# Side-chain substitutions in a minibinder against an HTH HARE-type domain

The surface covered by this binder is mostly helical, with small side chains and a tyrosine set among polar and charged groups. It belongs to an HTH HARE-type domain-containing protein from Verrucomicrobiae. The binder has 68 residues and three helices.

Target sequence: MESKNKKKDPVQQFLELRKNLKQERMELVEQIQRIDDALASTMTEAKKQPNIESLKQPRAKRNKMSLKNAVIKITAQKPKTKNEIMSALNDIGYVFSSATPINSLNATLYSKGQFINKKGYFSPAKR

Starting binder sequence: SDVKRRVLALARRYVDAGPEAEPEYNQAIGEITDDELGEGDDVPEDEYIRYWSRYSEMFERFRRLLRQ

All structures here are predictions, and every binding outcome is inferred from them rather than measured.

Each step makes one substitution in the template, the best design so far, and compares the variant with it. A substitution is carried forward only if the variant ranks higher. Substituted positions always belong to the binder.

## Step 1: I49T

I49, on binder helix 3, rests against target S104 and A107. With threonine in its place, predicted binding goes down. The variant cannot be placed reliably on the target. A smaller, more polar side chain probably covers this patch less well than isoleucine.

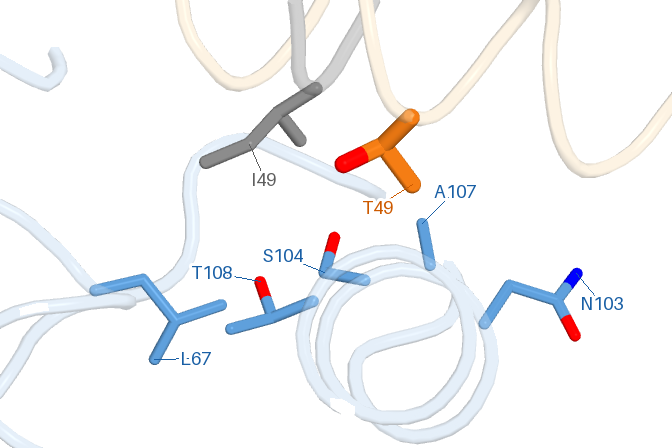
I49T with target L67, N103, S104, A107 and T108, showing the old side chain in gray, the new one in orange and target residues in blue. The close-ups each come from a single predicted structure, whose polar contacts are dashed; the text counts only contacts that most of the models share.

## Step 2: W52F

One helical turn along, W52 lies against target N106 and A107. According to the prediction, phenylalanine here makes the binder worse at holding the target. No dependable binding arrangement emerges. Phenylalanine is still aromatic, which suggests that the site needs the broader indole ring of tryptophan.

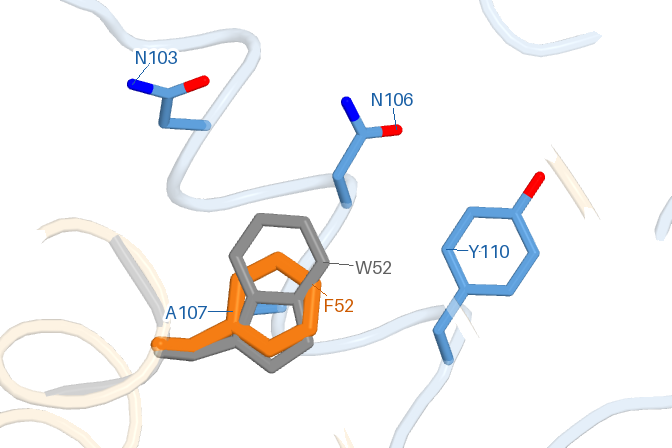
W52F, with the variant laid onto the earlier design's pose, beside target N103, N106, A107 and Y110.

## Step 3: Q27K

Q27, on binder helix 2, only grazes target Y110. From what the model says, lysine here likely enhances binding, and Q27K enters the template. The binder shifts, but K27 remains just as marginally in touch with target Y110, so the contacts do not explain the gain.

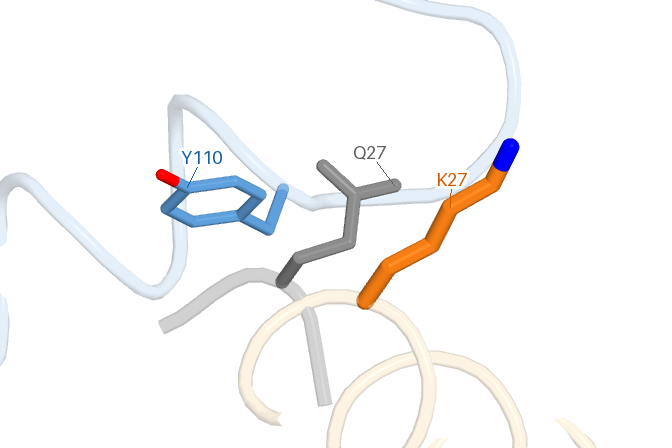
Q27K beside target Y110.

## Step 4: N26Y

The neighboring N26 sits against target Y110. The N26Y variant shows improved predicted binding and becomes the template. Y26 contacts both N106 and Y110 of the target, and as the binder repositions, its L65 backbone gains a hydrogen bond to target R25. The larger ring plausibly spans a surface that asparagine only partly covers.

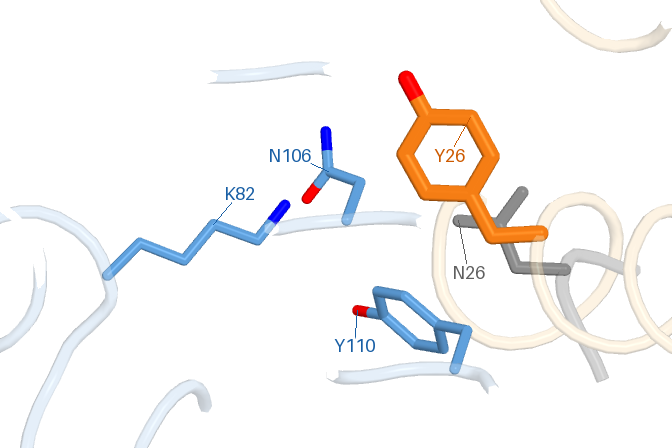
N26Y with target K82, N106 and Y110.

## Step 5: Y26T

Threonine replaces the tyrosine that now bridges target N106 and Y110. The substitution sharply reduces predicted affinity. The model finds no convincing placement for the binder, probably because a short, branched side chain cannot reach across both residues, even though it retains a hydroxyl group.

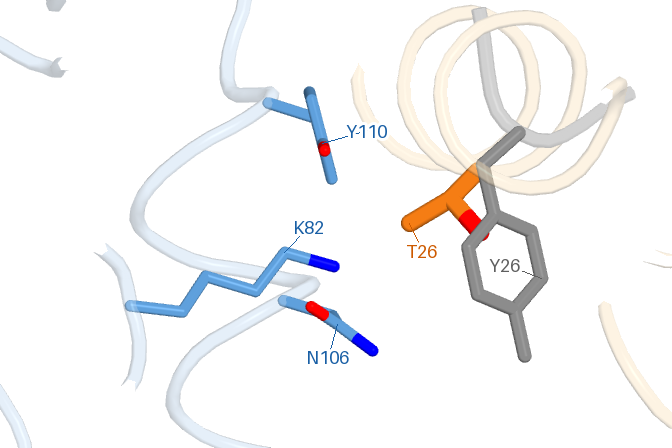
Y26T with target K82, N106 and Y110.

## Step 6: Y26W

The same tyrosine, lying across target N106 and Y110, is exchanged for the larger tryptophan. Computed binding falls. W26 still meets target Y110 but loses N106. The binder moves, bringing its F62 against target I32 and separating its L65 from target R25 and V29. Ring shape appears to matter more here than size alone.

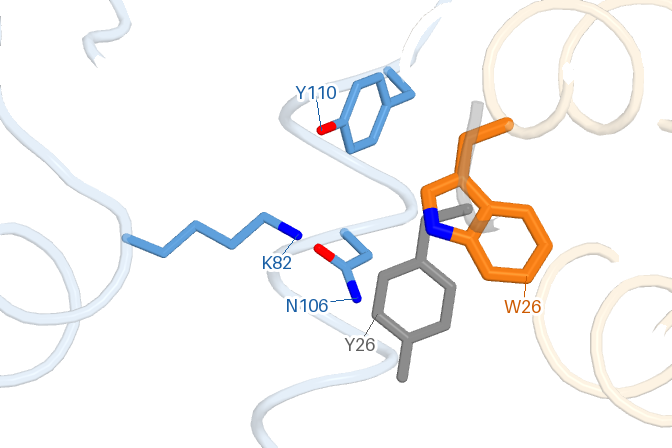
Y26W with target K82, N106 and Y110.

## Step 7: K4W

In the current template, K4 on helix 1 contacts target Q33 and forms a salt bridge with target D37. Tryptophan here is predicted to weaken the binder's hold.

W4 settles against target R25. In the shifted complex, binder M58 and F62 meet target I32 and L28, respectively, and binder R61 pairs with target E24, while binder L65 loses target R25 and V29. The bulky ring may impose a poorer overall fit despite these new contacts.

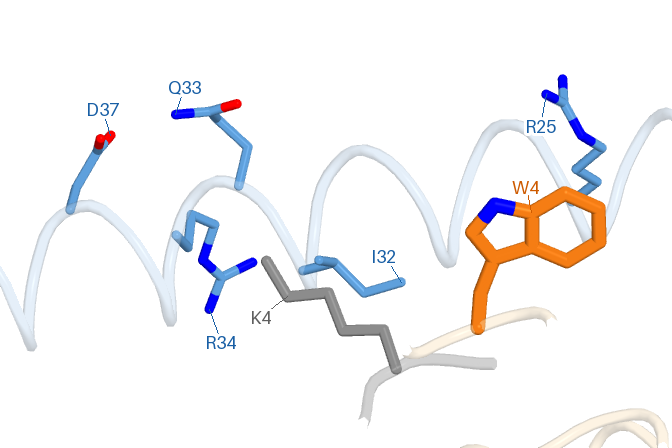
K4W with target R25, I32, Q33, R34 and D37.

## Step 8: W52N

Asparagine replaces W52, whose ring covers target N106 and A107. The variant likely binds far more loosely than the template, and its position on the target is uncertain. Together with W52F, this suggests a graded requirement: shrinking the ring is costly, and exchanging it for a small amide is costlier.

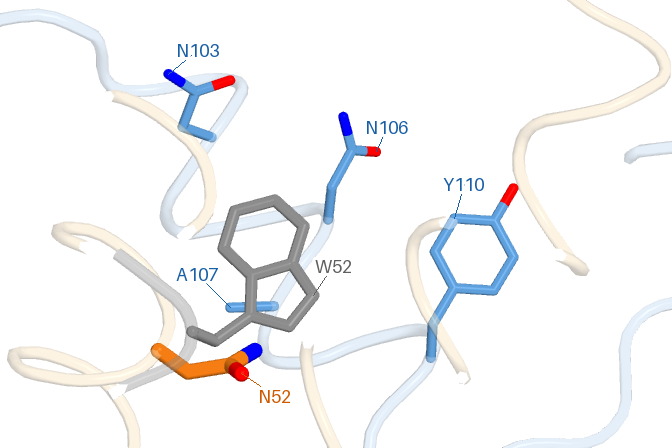
W52N with target N103, N106, A107 and Y110.

## Step 9: K4E

Glutamate reverses the charge of K4, which touches target Q33 and pairs with target D37. The model indicates little effect on binding, so the template keeps lysine. E4 has no consistent partner, and the repositioned binder loses its L65 contacts with target R25 and V29. Neither these nor the salt bridge appears essential.

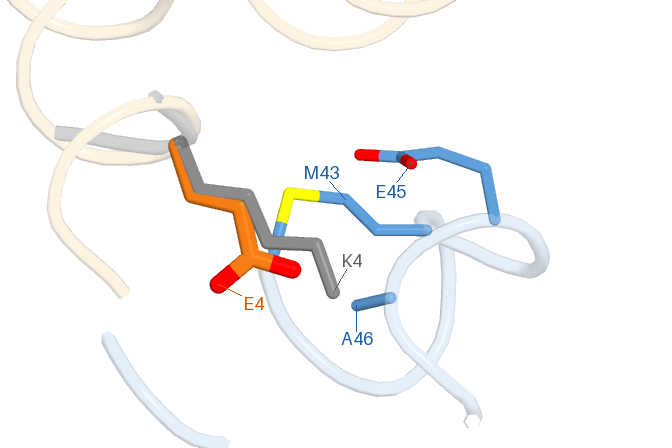
K4E, with the old binder laid onto the new pose, beside target M43, E45 and A46.

## Step 10: Y26H

Histidine puts a smaller, more polar ring where Y26 meets target N106 and Y110. The variant shows greatly reduced binding in the prediction. The binder shifts, and H26 retains only target Y110. As with tryptophan, losing target N106 may account for part of the penalty.

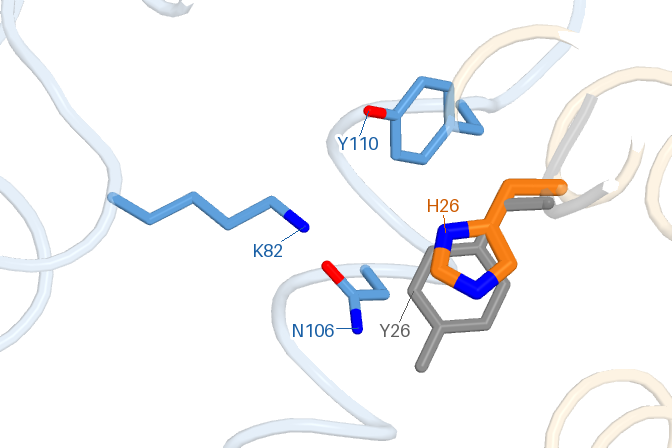
Y26H with target K82, N106 and Y110.

## Step 11: E45I

Binder E45, on helix 3, nestles against target S66 and L67 and hydrogen-bonds to the backbone of target L67 and K68. Substituting isoleucine severely reduces modelled affinity and leaves no reliable complex. A carboxylate suits the exposed backbone NH groups at the start of a helix, and isoleucine's inability to accept their hydrogen bonds is the likely cause.

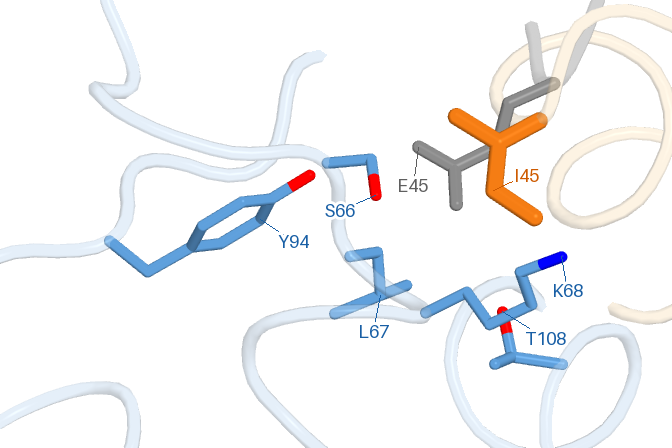
E45I, with the variant laid onto the earlier design's pose, beside target S66, L67, K68, Y94 and T108.

## Step 12: F62Y

F62, late in helix 3, has no persistent contact with the target. When tyrosine adds a hydroxyl to its ring, predicted binding goes up, and F62Y is carried forward. Y62 also lacks a steady partner at this stage, and a shift takes binder L65 away from target R25 and V29. These contacts leave the improvement unexplained.

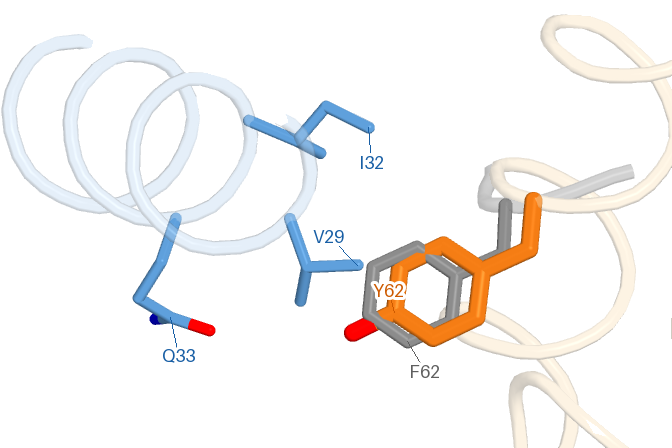
F62Y with target V29, I32 and Q33.

## Step 13: G30A

G30 lies within binder helix 2 and makes no stable target contact. According to the prediction, alanine makes the binder better at holding the target, so it joins the template. A30 brushes target Y110, and in the adjusted complex binder E39 forms a salt bridge with target K112. Alanine favors helices more than glycine does and may also steady the segment carrying Y26.

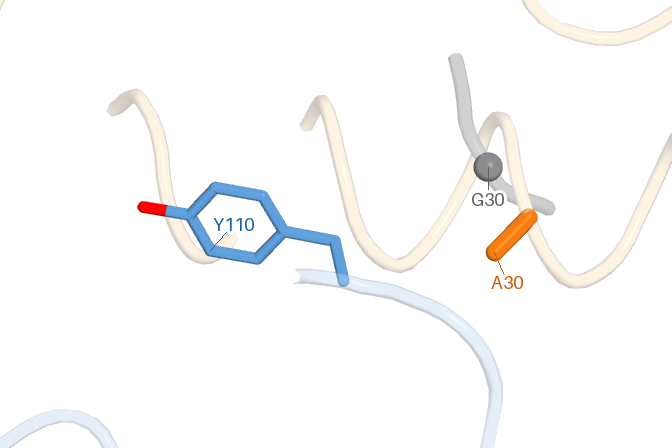
G30A beside target Y110.

## Step 14: E22Q

E22, on helix 2, forms a salt bridge with target K82 and a hydrogen bond with target Y110. With neutral glutamine, the binder is expected to be looser than the template. Q22 keeps only a hydrogen bond to target K82, while a shift brings binder Y62 against target I32. Since the two side chains are similar in size, the lost charge is the probable cause.

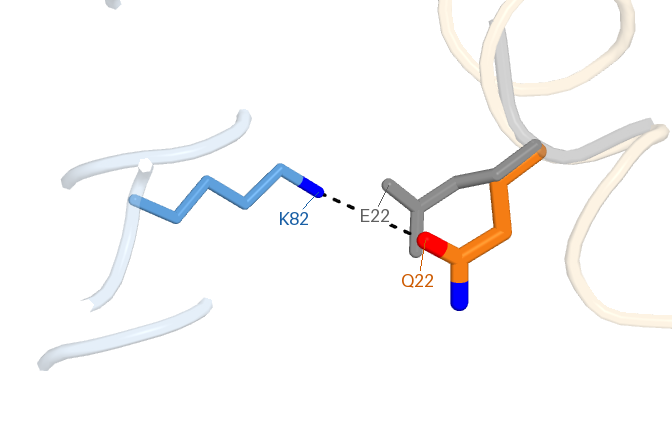
E22Q, with the old binder laid onto the new pose, beside target K82.

## Step 15: K4Q

In the present template, K4 only skims target E27, E30 and Q31. From what the model says, glutamine likely leaves binding about the same, and lysine stays. The binder moves and Q4 rests on target E30 and Q33. As with K4E, a positive charge seems unnecessary here.

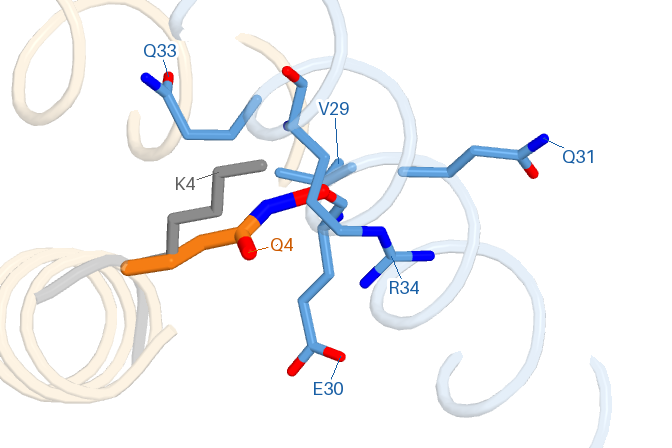
K4Q, with the old binder laid onto the new pose, beside target V29, E30, Q31, Q33 and R34.

## Step 16: R12Y

R12, on helix 1, makes glancing contact with target Q23. The R12Y variant shows essentially unchanged predicted binding and is not retained. Y12 just reaches target K19, so both side chains probably lie too far toward the edge of the interface to contribute much.

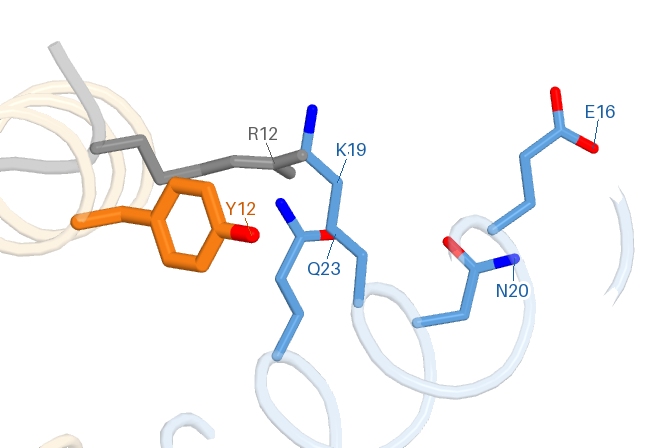
R12Y with target E16, K19, N20 and Q23.

## Step 17: Y26I

Isoleucine takes the place of Y26, the partner of target N106 and Y110. The substitution greatly reduces computed affinity, and the binder has no well-defined placement. Hydrophobicity alone seems insufficient: like threonine, isoleucine branches near the backbone and lacks tyrosine's reach and flat face.

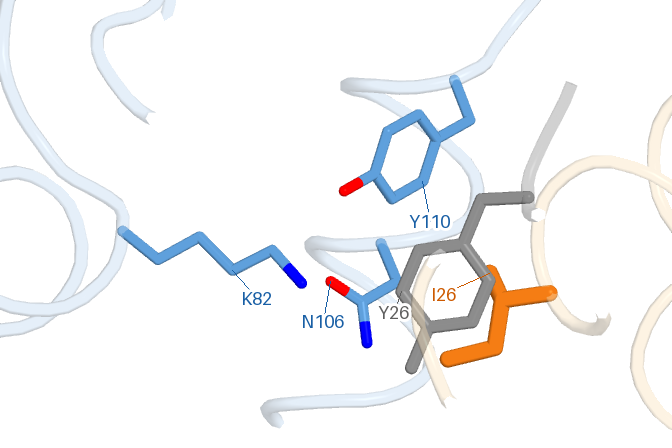
Y26I with target K82, N106 and Y110.

## Step 18: E45M

Flexible, unbranched methionine replaces binder E45, which touches target S66 and L67 and bonds to the backbone of target L67 and K68. Predicted binding drops steeply. The binder adopts a different arrangement, with M45 against target T108. Methionine has comparable reach, so the missing carboxylate is the likeliest explanation for both this result and E45I.

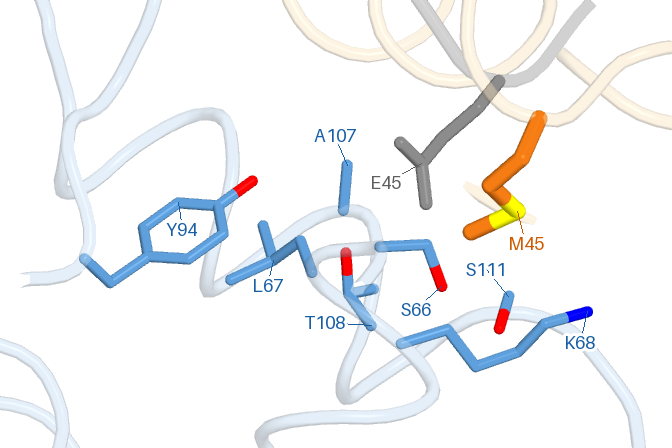
E45M with target S66, L67, K68, Y94, A107, T108 and S111.

## Step 19: L66A

L66, near the end of binder helix 3, has no regular target partner. Trimming it to alanine leaves the binder's predicted hold no better or worse, and the template is unchanged. Although the binder shifts, A66 likewise makes no lasting contact, consistent with a position outside the interface.

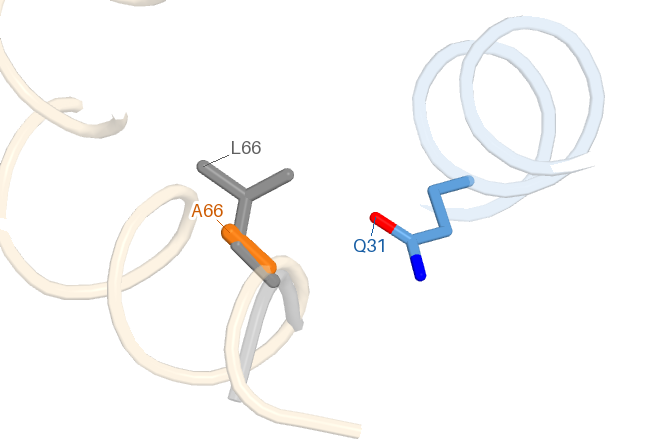
L66A, with the old binder laid onto the new pose, beside target Q31.

## What the target wants from a binder

The best design combines N26Y, Q27K, G30A and F62Y. It ranks far above the start in predicted binding, and its interface is modelled with confidence.

Final binder sequence: SDVKRRVLALARRYVDAGPEAEPEYYKAIAEITDDELGEGDDVPEDEYIRYWSRYSEMFERYRRLLRQ

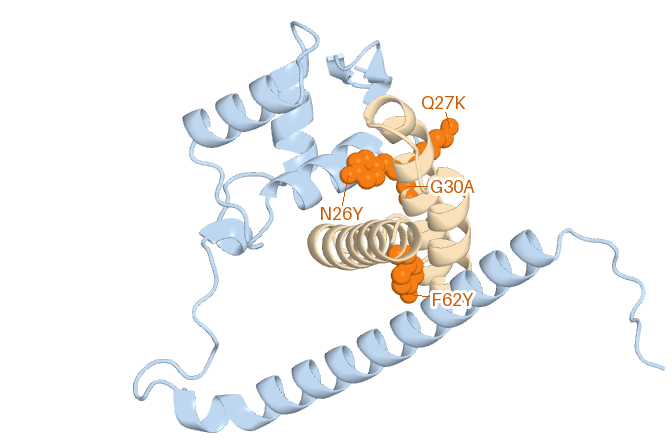
The whole final complex, with the target in pale blue, the binder in pale orange and side chains that differ from the start as orange spheres.

The predictions favor close coverage of the target stretch from S104 to S111. Binder position 26 does best with tyrosine, the only residue tried that is seen to engage both target N106 and Y110. Binder W52 supplies a broad ring over target N106 and A107, and binder I49 a nonpolar surface over target S104 and A107. Binder Y48 adjoins them on target A107 and S111, although its contribution is untested.

Glutamate is favored at binder position 45, facing the backbone of target L67 and K68, and at position 22, facing target K82 and Y110. Binder K27, A30 and Y62 also improve predicted binding, for less certain reasons. Y62 lies against target M26 and E30 in the final model, but those contacts are absent when it is introduced.

The changes to avoid, according to these models, are removing either carboxylate, shrinking binder I49 or W52, exchanging Y26 for another ring or a shorter side chain, and placing tryptophan at position 4. Polar replacements at binder position 4, tyrosine at 12 and alanine at 66 are tolerated but bring no predicted gain.